# Fitting an antibody to a charged site on a sulfurtransferase

This site on a rhodanese-related sulfurtransferase from Cystobacterineae posed a mixed chemical problem. A strand, a helix and nearby loops set arginines, glutamates and nonpolar groups close together, so a binder had to accommodate both signs of charge while covering greasy surface. All structures here were computed models, and the binding outcomes were predicted from them rather than measured.

Target sequence: MLDDLEWLEQWYAAQCQGDWAEDRGVVIESLDNPGWMLRVDLRGTALEGRTTEALVHRSGEPPSEENGNLGGEEWMECSIKEGRFVGAGDPTKLRALLRCFRAWAEQE

Starting antibody Fv: VH: EVQLVQSGAEVKKPGESLKISCKGSGYDSKNSAIGWVRQMPGKGLEWMGMIVAALDLVYYSEKFKVQVTISADKSISTAYLQWSSLKASDTAMYYCARLSVSQFPGYDYWGQGTLVTVSS VL: DIVMTQTPLSLSVTPGQPASISCRSSQSLLWSDGKNLLHWYLQKPGQSPQLLIYEASNRASGVPDRFSGSGSGTDFTLKISRVEAEDVGVYYCMQEYSVRSTFGQGTKVEIK

Structure prediction before any mutation:
Amino acid sequence: MLDDLEWLEQWYAAQCQGDWAEDRGVVIESLDNPGWMLRVDLRGTALEGRTTEALVHRSGEPPSEENGNLGGEEWMECSIKEGRFVGAGDPTKLRALLRCFRAWAEQE
Amino acid sequence: EVQLVQSGAEVKKPGESLKISCKGSGYDSKNSAIGWVRQMPGKGLEWMGMIVAALDLVYYSEKFKVQVTISADKSISTAYLQWSSLKASDTAMYYCARLSVSQFPGYDYWGQGTLVTVSS
Amino acid sequence: DIVMTQTPLSLSVTPGQPASISCRSSQSLLWSDGKNLLHWYLQKPGQSPQLLIYEASNRASGVPDRFSGSGSGTDFTLKISRVEAEDVGVYYCMQEYSVRSTFGQGTKVEIK
Repeated sequence: MLDDLEWLEQWYAAQCQGDWAEDRGVVIESLDNPGWMLRVDLRGTALEGRTTEALVHRSGEPPSEENGNLGGEEWMECSIKEGRFVGAGDPTKLRALLRCFRAWAEQE
Repeated sequence: EVQLVQSGAEVKKPGESLKISCKGSGYDSKNSAIGWVRQMPGKGLEWMGMIVAALDLVYYSEKFKVQVTISADKSISTAYLQWSSLKASDTAMYYCARLSVSQFPGYDYWGQGTLVTVSS
Repeated sequence: DIVMTQTPLSLSVTPGQPASISCRSSQSLLWSDGKNLLHWYLQKPGQSPQLLIYEASNRASGVPDRFSGSGSGTDFTLKISRVEAEDVGVYYCMQEYSVRSTFGQGTKVEIK
């Protein structure tokens, strides 16, 4: 059993082999809201067949234009949009975002 | 069909530890949180906290965050509510309830409740 | 925490007559997607709570048409168009806007 970061490293490495090319990626970055974002391009991976747009997880109100880029004190949202897994959360949610992608990816 | 089955009633003394359980079935546990709700005798509902077991996330009400521990065992679809040292004021009915984290219809399924009686 | 205030706390109704319960939140429960994260529950005597209304106005599965919810932002109302004996119990509003949900105090509905 791998921790979630080690799992992500191995998953990413598997996408980098064979005829699946480079230029696909995983982005982890801090947000100025503040918070974290995890974005994983699913196109050209074994997960491409699972790109139907969907809400995967939501807890708490995320920042948006309607709330002035504010949100609840704690929040997290993960979804499938435009061929990508997109997760974002407050400053305490980086590990949860990694876990959410892994849990979603390991379904089926 | 969704079911939440809680462990049976408990009669305890102050100072004793206790762990009560809520076993879920009939729903996708990866898309669910389990919340815990206290109801003291003759009183209303109080949200205590919830766990998103698939993500190892636990949220606590400020009132309860140092009084109880919420946990889960994903392999048996079971959530737990735990006290290290019970007080008489912990006498109450405790409910678990399921929340979808991907659709948000509110707590749509509830356990039958676990009555905890703490008396000296 | 978001404070939920229900009025009245107790309601005695002649069978067949309407009932109305108010719930007010200390801040708006309107999410950015236009949904109000306010739910109504009924706890019948000796039973677990059951979901009646979700997102302010949607009836949960199996809930009779005589129950309706309305409101937006901070002010919400549950109405029962014709109260029946099986409707007795305590009604709670609950917000899910925050990850830390909170309930109103409850409104006990009895038959005269």

Binder residues are marked VH or VL, and numbering runs sequentially along each chain. Each mutant was made from the best design so far, called the parent, and compared with it.

## CDR-H2 against the helix

The first mutant combined VH L55F and VH D56K. VH Leu55 had nestled against target His57, Arg99 and Cys100, while VH Asp56 formed a salt bridge with that arginine. With both swaps included, the binder was predicted to underperform the parent badly. No reliable pose emerged, so crowding and charge repulsion remained only plausible explanations.

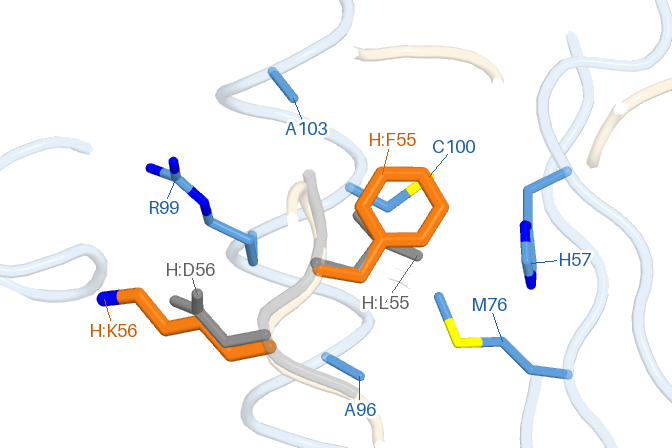
VH L55F and D56K near target His57, Arg99 and Cys100, with old side chains gray, new ones orange and target residues blue. The close-ups each come from a single predicted structure, whose polar contacts are dashed; the text follows the consensus of the predictions, so the two can differ.

VH L55W changed only the leucine lying between target His57 and the helix. Modelling this swap suggested far poorer binding. Again the binder could not be placed with confidence. Both aromatic replacements were consistent with a space too tight for a large ring.

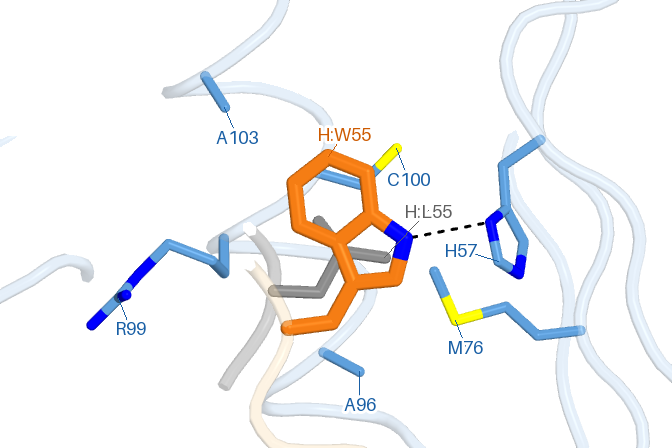
VH L55W beside target His57, Met76, Arg99 and Cys100.

## CDR-L3 beside the acidic loop

VL R100K replaced an arginine that formed a salt bridge with target Glu74. Given this swap, the mutant was expected to roughly equal the parent in binding. The lysine only grazed that glutamate, suggesting that nearby positive charge sufficed or that the bridge contributed little. The arginine stayed.

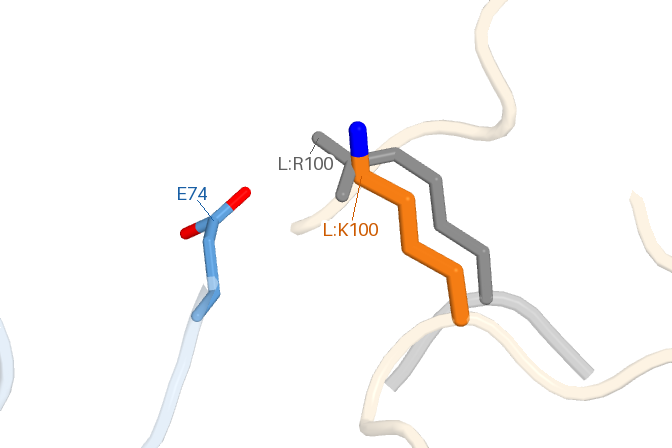
VL R100K with target Glu74.

VL V99A trimmed a valine resting against target Ser59. Judged against the parent, it conferred improved predicted binding and was carried forward. The alanine only brushed target Ser59, Gly60 and Glu74, but contacts shifted elsewhere. VH Tyr59 settled against target Ser59, VH Ser102 met target Val56, and VL Tyr97 gained a backbone-to-backbone hydrogen bond with target Glu61, although VH Leu57 left target Ala96. The smaller side chain probably let the surrounding loops seat better.

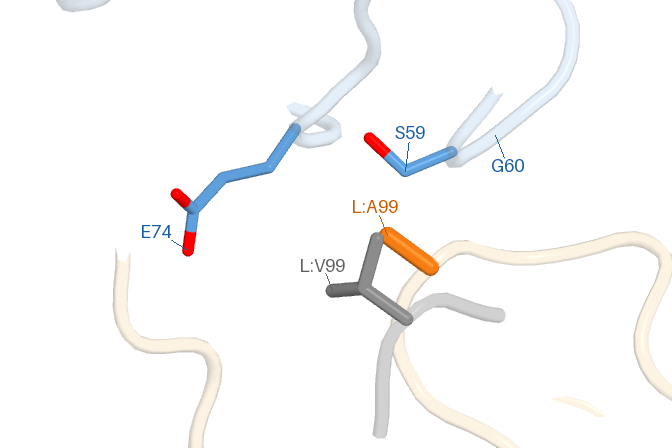
VL V99A beside target Ser59, Gly60 and Glu74.

## Along the strand

The next mutant paired VH Y59E with VL W31H. VH Tyr59 had hydrogen-bonded to target Ser59 and lain against it, Glu74 and Lys93. VL Trp31 had covered target Arg58, Gly60 and Glu61, hydrogen-bonding to the last. As long as both swaps were present, the binder was predicted to trail the parent.

The new glutamate bridged to target Lys93 but sat near the like charge of target Glu74. The histidine kept the hydrogen bond but lost target Gly60, and VL Tyr97 lost its backbone bond. Repulsion, reduced aromatic coverage or both could have been responsible.

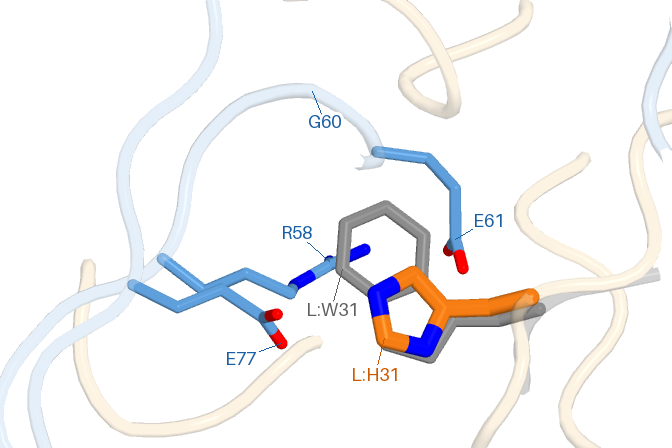
VL W31H with target Arg58, Gly60 and Glu61.

VH V101T altered a valine that leaned on target His57 and bonded through its backbone to that of target Arg58. The calculation suggested essentially unchanged binding, and the parent stood. Threonine, similar in shape, preserved both interactions, which likely explained the tolerance, though VH Ser102 slipped off target Val56.

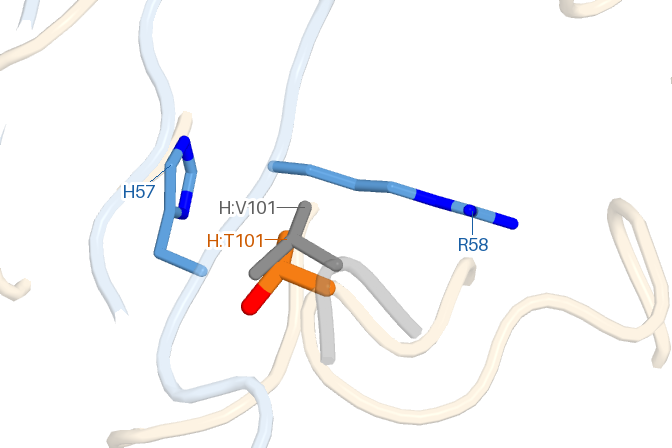
VH V101T against target His57 and Arg58.

## The helix end and the strand's flanks

VH K30L came together with VL S98T. The lysine had contacted target Gln107, and the serine had skimmed target Gly60. Given these swaps, the mutant was expected to surpass the parent in binding, and it became the new parent.

VH Leu30 reached target Ala103 and Trp104 as well as Gln107, whereas VL Thr98 made only glancing contact with target Gly60 and Gly72. Burial of nonpolar helix surface offered a reasonable explanation, but neither swap was tested alone.

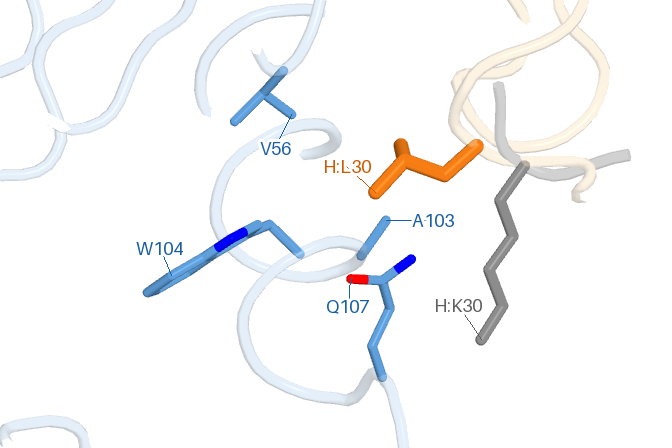
VH K30L beside target Ala103, Trp104 and Gln107.

VH F104G removed a ring lying across target Leu55 and Arg58. Relative to the parent, it diminished predicted binding. Glycine made no lasting contact with the target. The cost probably came from uncovering the strand, perhaps compounded by a more flexible CDR-H3.

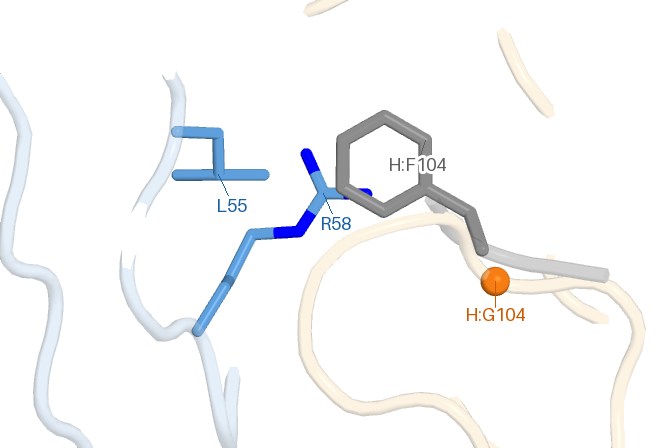
VH F104G with target Leu55 and Arg58.

VH L30D and VL W31L were tried together. VH Leu30 had covered target Ala103, Trp104 and Gln107, while VL Trp31 by then spanned target Arg58, Gly60, Glu61 and Pro62. With this pair included, the binder was expected to underperform the parent.

The aspartate scarcely reached target Gln107. VL Leu31 still touched target Arg58 and Glu61 but could not supply tryptophan's hydrogen bond, and the VL Tyr97 backbone bond disappeared. Losses at either position might have outweighed the contacts that CDR-H2 gained with target Met76 and Ala96.

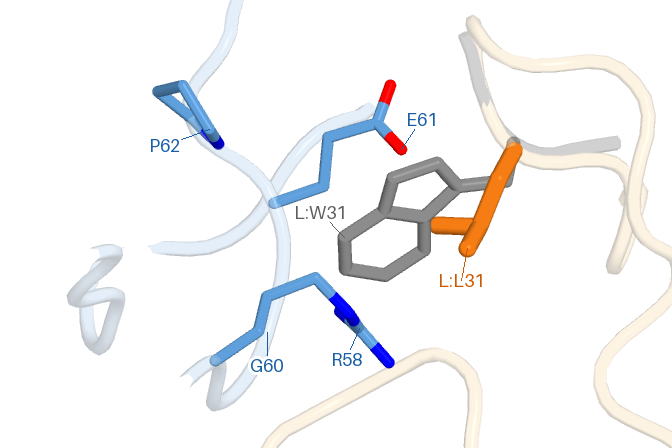
VL W31L near target Arg58, Gly60, Glu61 and Pro62.

Another mutant joined VH D28N to VH V101T. The aspartate had just brushed target Gln107, and the valine held target His57 and Arg58 as before. Modelling suggested about the same binding, so neither swap was kept. Asparagine gained a hydrogen bond to target Gln107, and threonine gained one to target His57. Such bonds replace bonds to water, which may have left little net benefit.

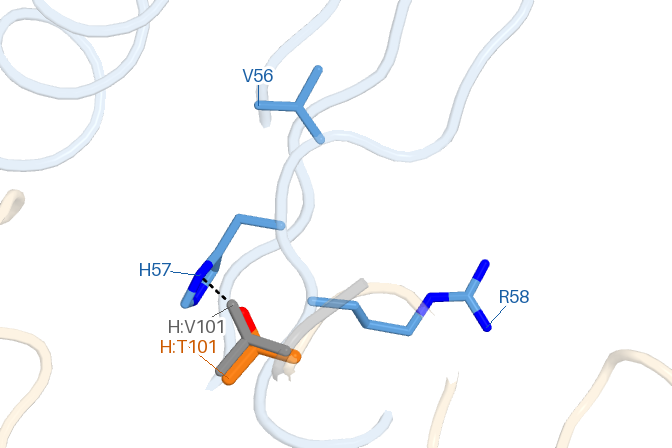
VH V101T alongside target Val56, His57 and Arg58.

## Charged and polar positions around the site

VH D56A with VH Y59R changed both the partner of target Arg99 and the ring spanning target Ser59, Glu74 and Lys93. Given these swaps, the mutant was expected to fall far short of the parent in binding.

Alanine gave up the salt bridge. The new arginine bridged to target Glu74 but approached the like charge of target Lys93, mirroring the earlier glutamate's difficulty. Either charge at VH position 59 thus seemed to meet an unfavorable neighbor, although its share of the loss was never isolated.

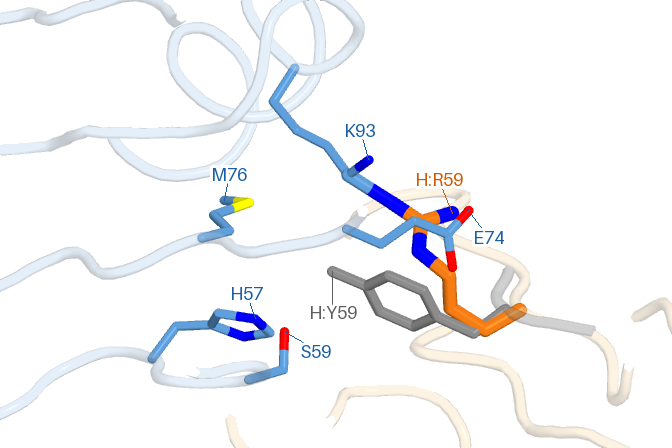
VH Y59R among target Ser59, Glu74 and Lys93.

VH D28N was then made alone, replacing the aspartate at the fringe of target Gln107. Judged against the parent, it conferred no clear change in predicted binding and was set aside. The hydrogen bond to that glutamine formed again, apparently worth little at this edge.

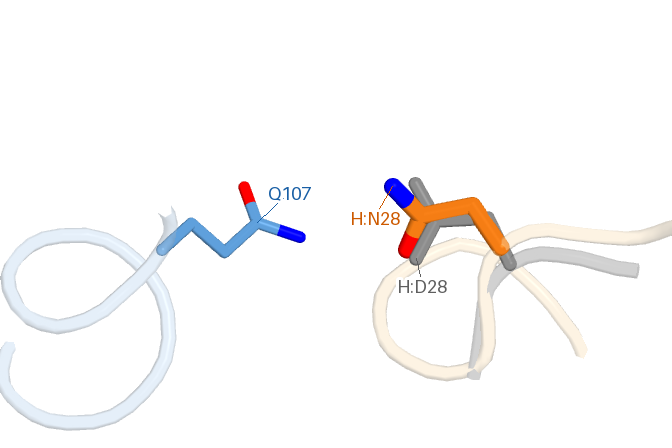
VH D28N with target Gln107.

VH V101T was next paired with VL S101H. The valine adjoined target His57 and Arg58, while the serine had no persistent target contact. With both included, the binder was predicted to track the parent closely, and the parent was retained.

Threonine again hydrogen-bonded to target His57, and VL His101 found no partner. VL Tyr97 traded its backbone bond for another hydrogen bond to target Glu61, and VH Leu30 lost target Ala103. These shifts were presumably minor or offsetting.

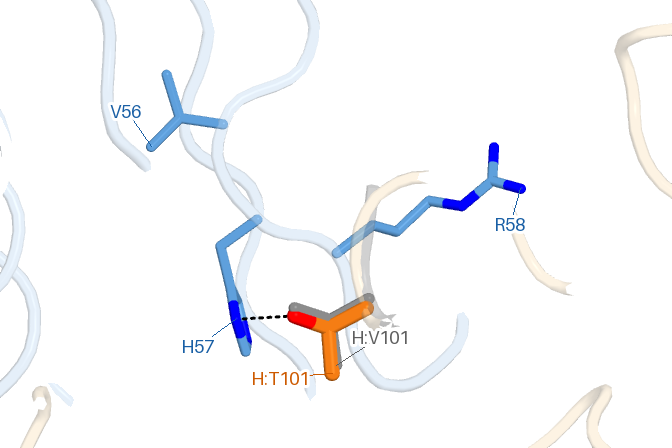
VH V101T near target Val56, His57 and Arg58.

VH D28G and VL D33L removed two aspartates that, in this parent, only lightly touched target Gln107 and Arg58, respectively. The calculation suggested much poorer binding. Neither new residue held a contact. VL Trp31 no longer lay against target Gly60 and Glu61, and VH Leu30 shifted from target Gln107 to Cys100.

The old, faint contacts did not explain so large a loss. Altered loop shape might have contributed, as might lost attraction to target Arg58, which VL Asp33 had bridged in the starting design.

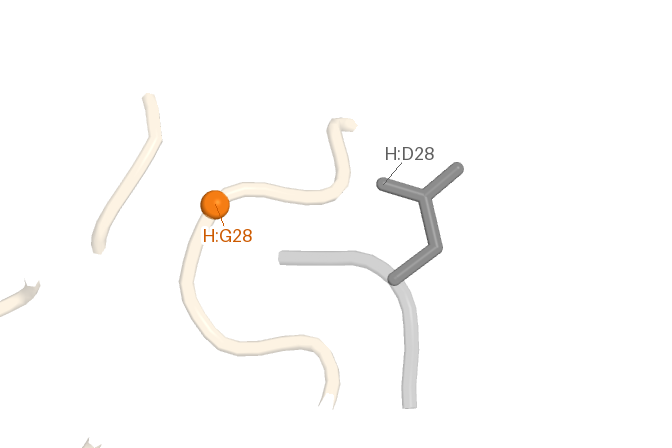
VH D28G, with the old binder overlaid on the new pose and no target residue near enough to draw.

VH D56L replaced the aspartate paired with target Arg99. Given this swap, the mutant was expected to fall short of the parent in binding. Leucine still lay against the arginine but could not balance its charge. Although VH Lys74 no longer sat close to that like charge, the relief apparently did not repay the lost salt bridge.

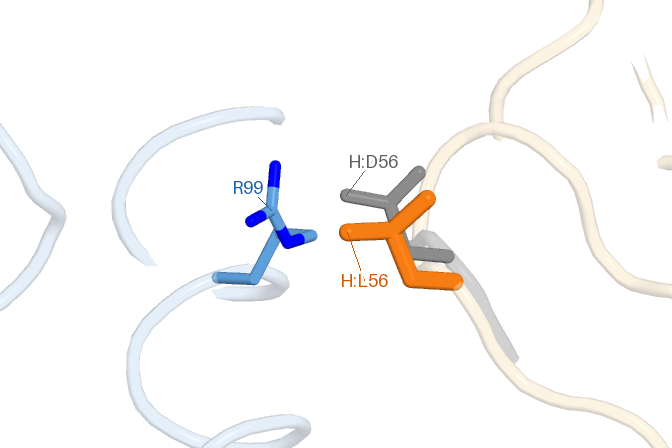
VH D56L beside target Arg99.

## The whole interface

The best design carried VL V99A, VH K30L and VL S98T. It was predicted to bind far better than the start, with moderate confidence in the modelled interface.

Final sequence: VH: EVQLVQSGAEVKKPGESLKISCKGSGYDSLNSAIGWVRQMPGKGLEWMGMIVAALDLVYYSEKFKVQVTISADKSISTAYLQWSSLKASDTAMYYCARLSVSQFPGYDYWGQGTLVTVSS VL: DIVMTQTPLSLSVTPGQPASISCRSSQSLLWSDGKNLLHWYLQKPGQSPQLLIYEASNRASGVPDRFSGSGSGTDFTLKISRVEAEDVGVYYCMQEYTARSTFGQGTKVEIK

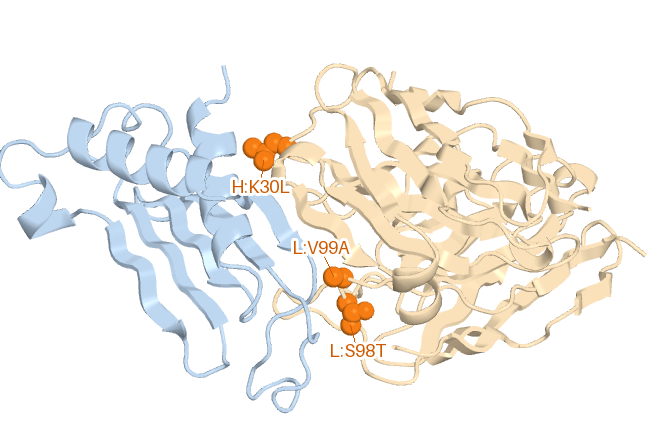
The final complex, with the target pale blue, the binder pale orange and side chains differing from the start shown as orange spheres.

Along the helix, the predictions favored leucine at VH 55 and aspartate at VH 56 facing target Arg99. They also favored leucine at VH 30, introduced together with threonine at VL 98. Along the strand and adjoining loop, they favored a small residue at VL 99 and the ring of VH Phe104. Paired swaps gave less direct support for keeping the aromatic VH Tyr59 and VL Trp31 and the acidic VL Asp33.

The models argued against large rings at VH 55, losing the acid at VH 56, stripping VH 104 of its side chain and, more tentatively, either charge at VH 59. Extra hydrogen bonds from VH 28 or VH 101 brought no clear predicted gain, so close fit and well-placed charge appeared to matter more.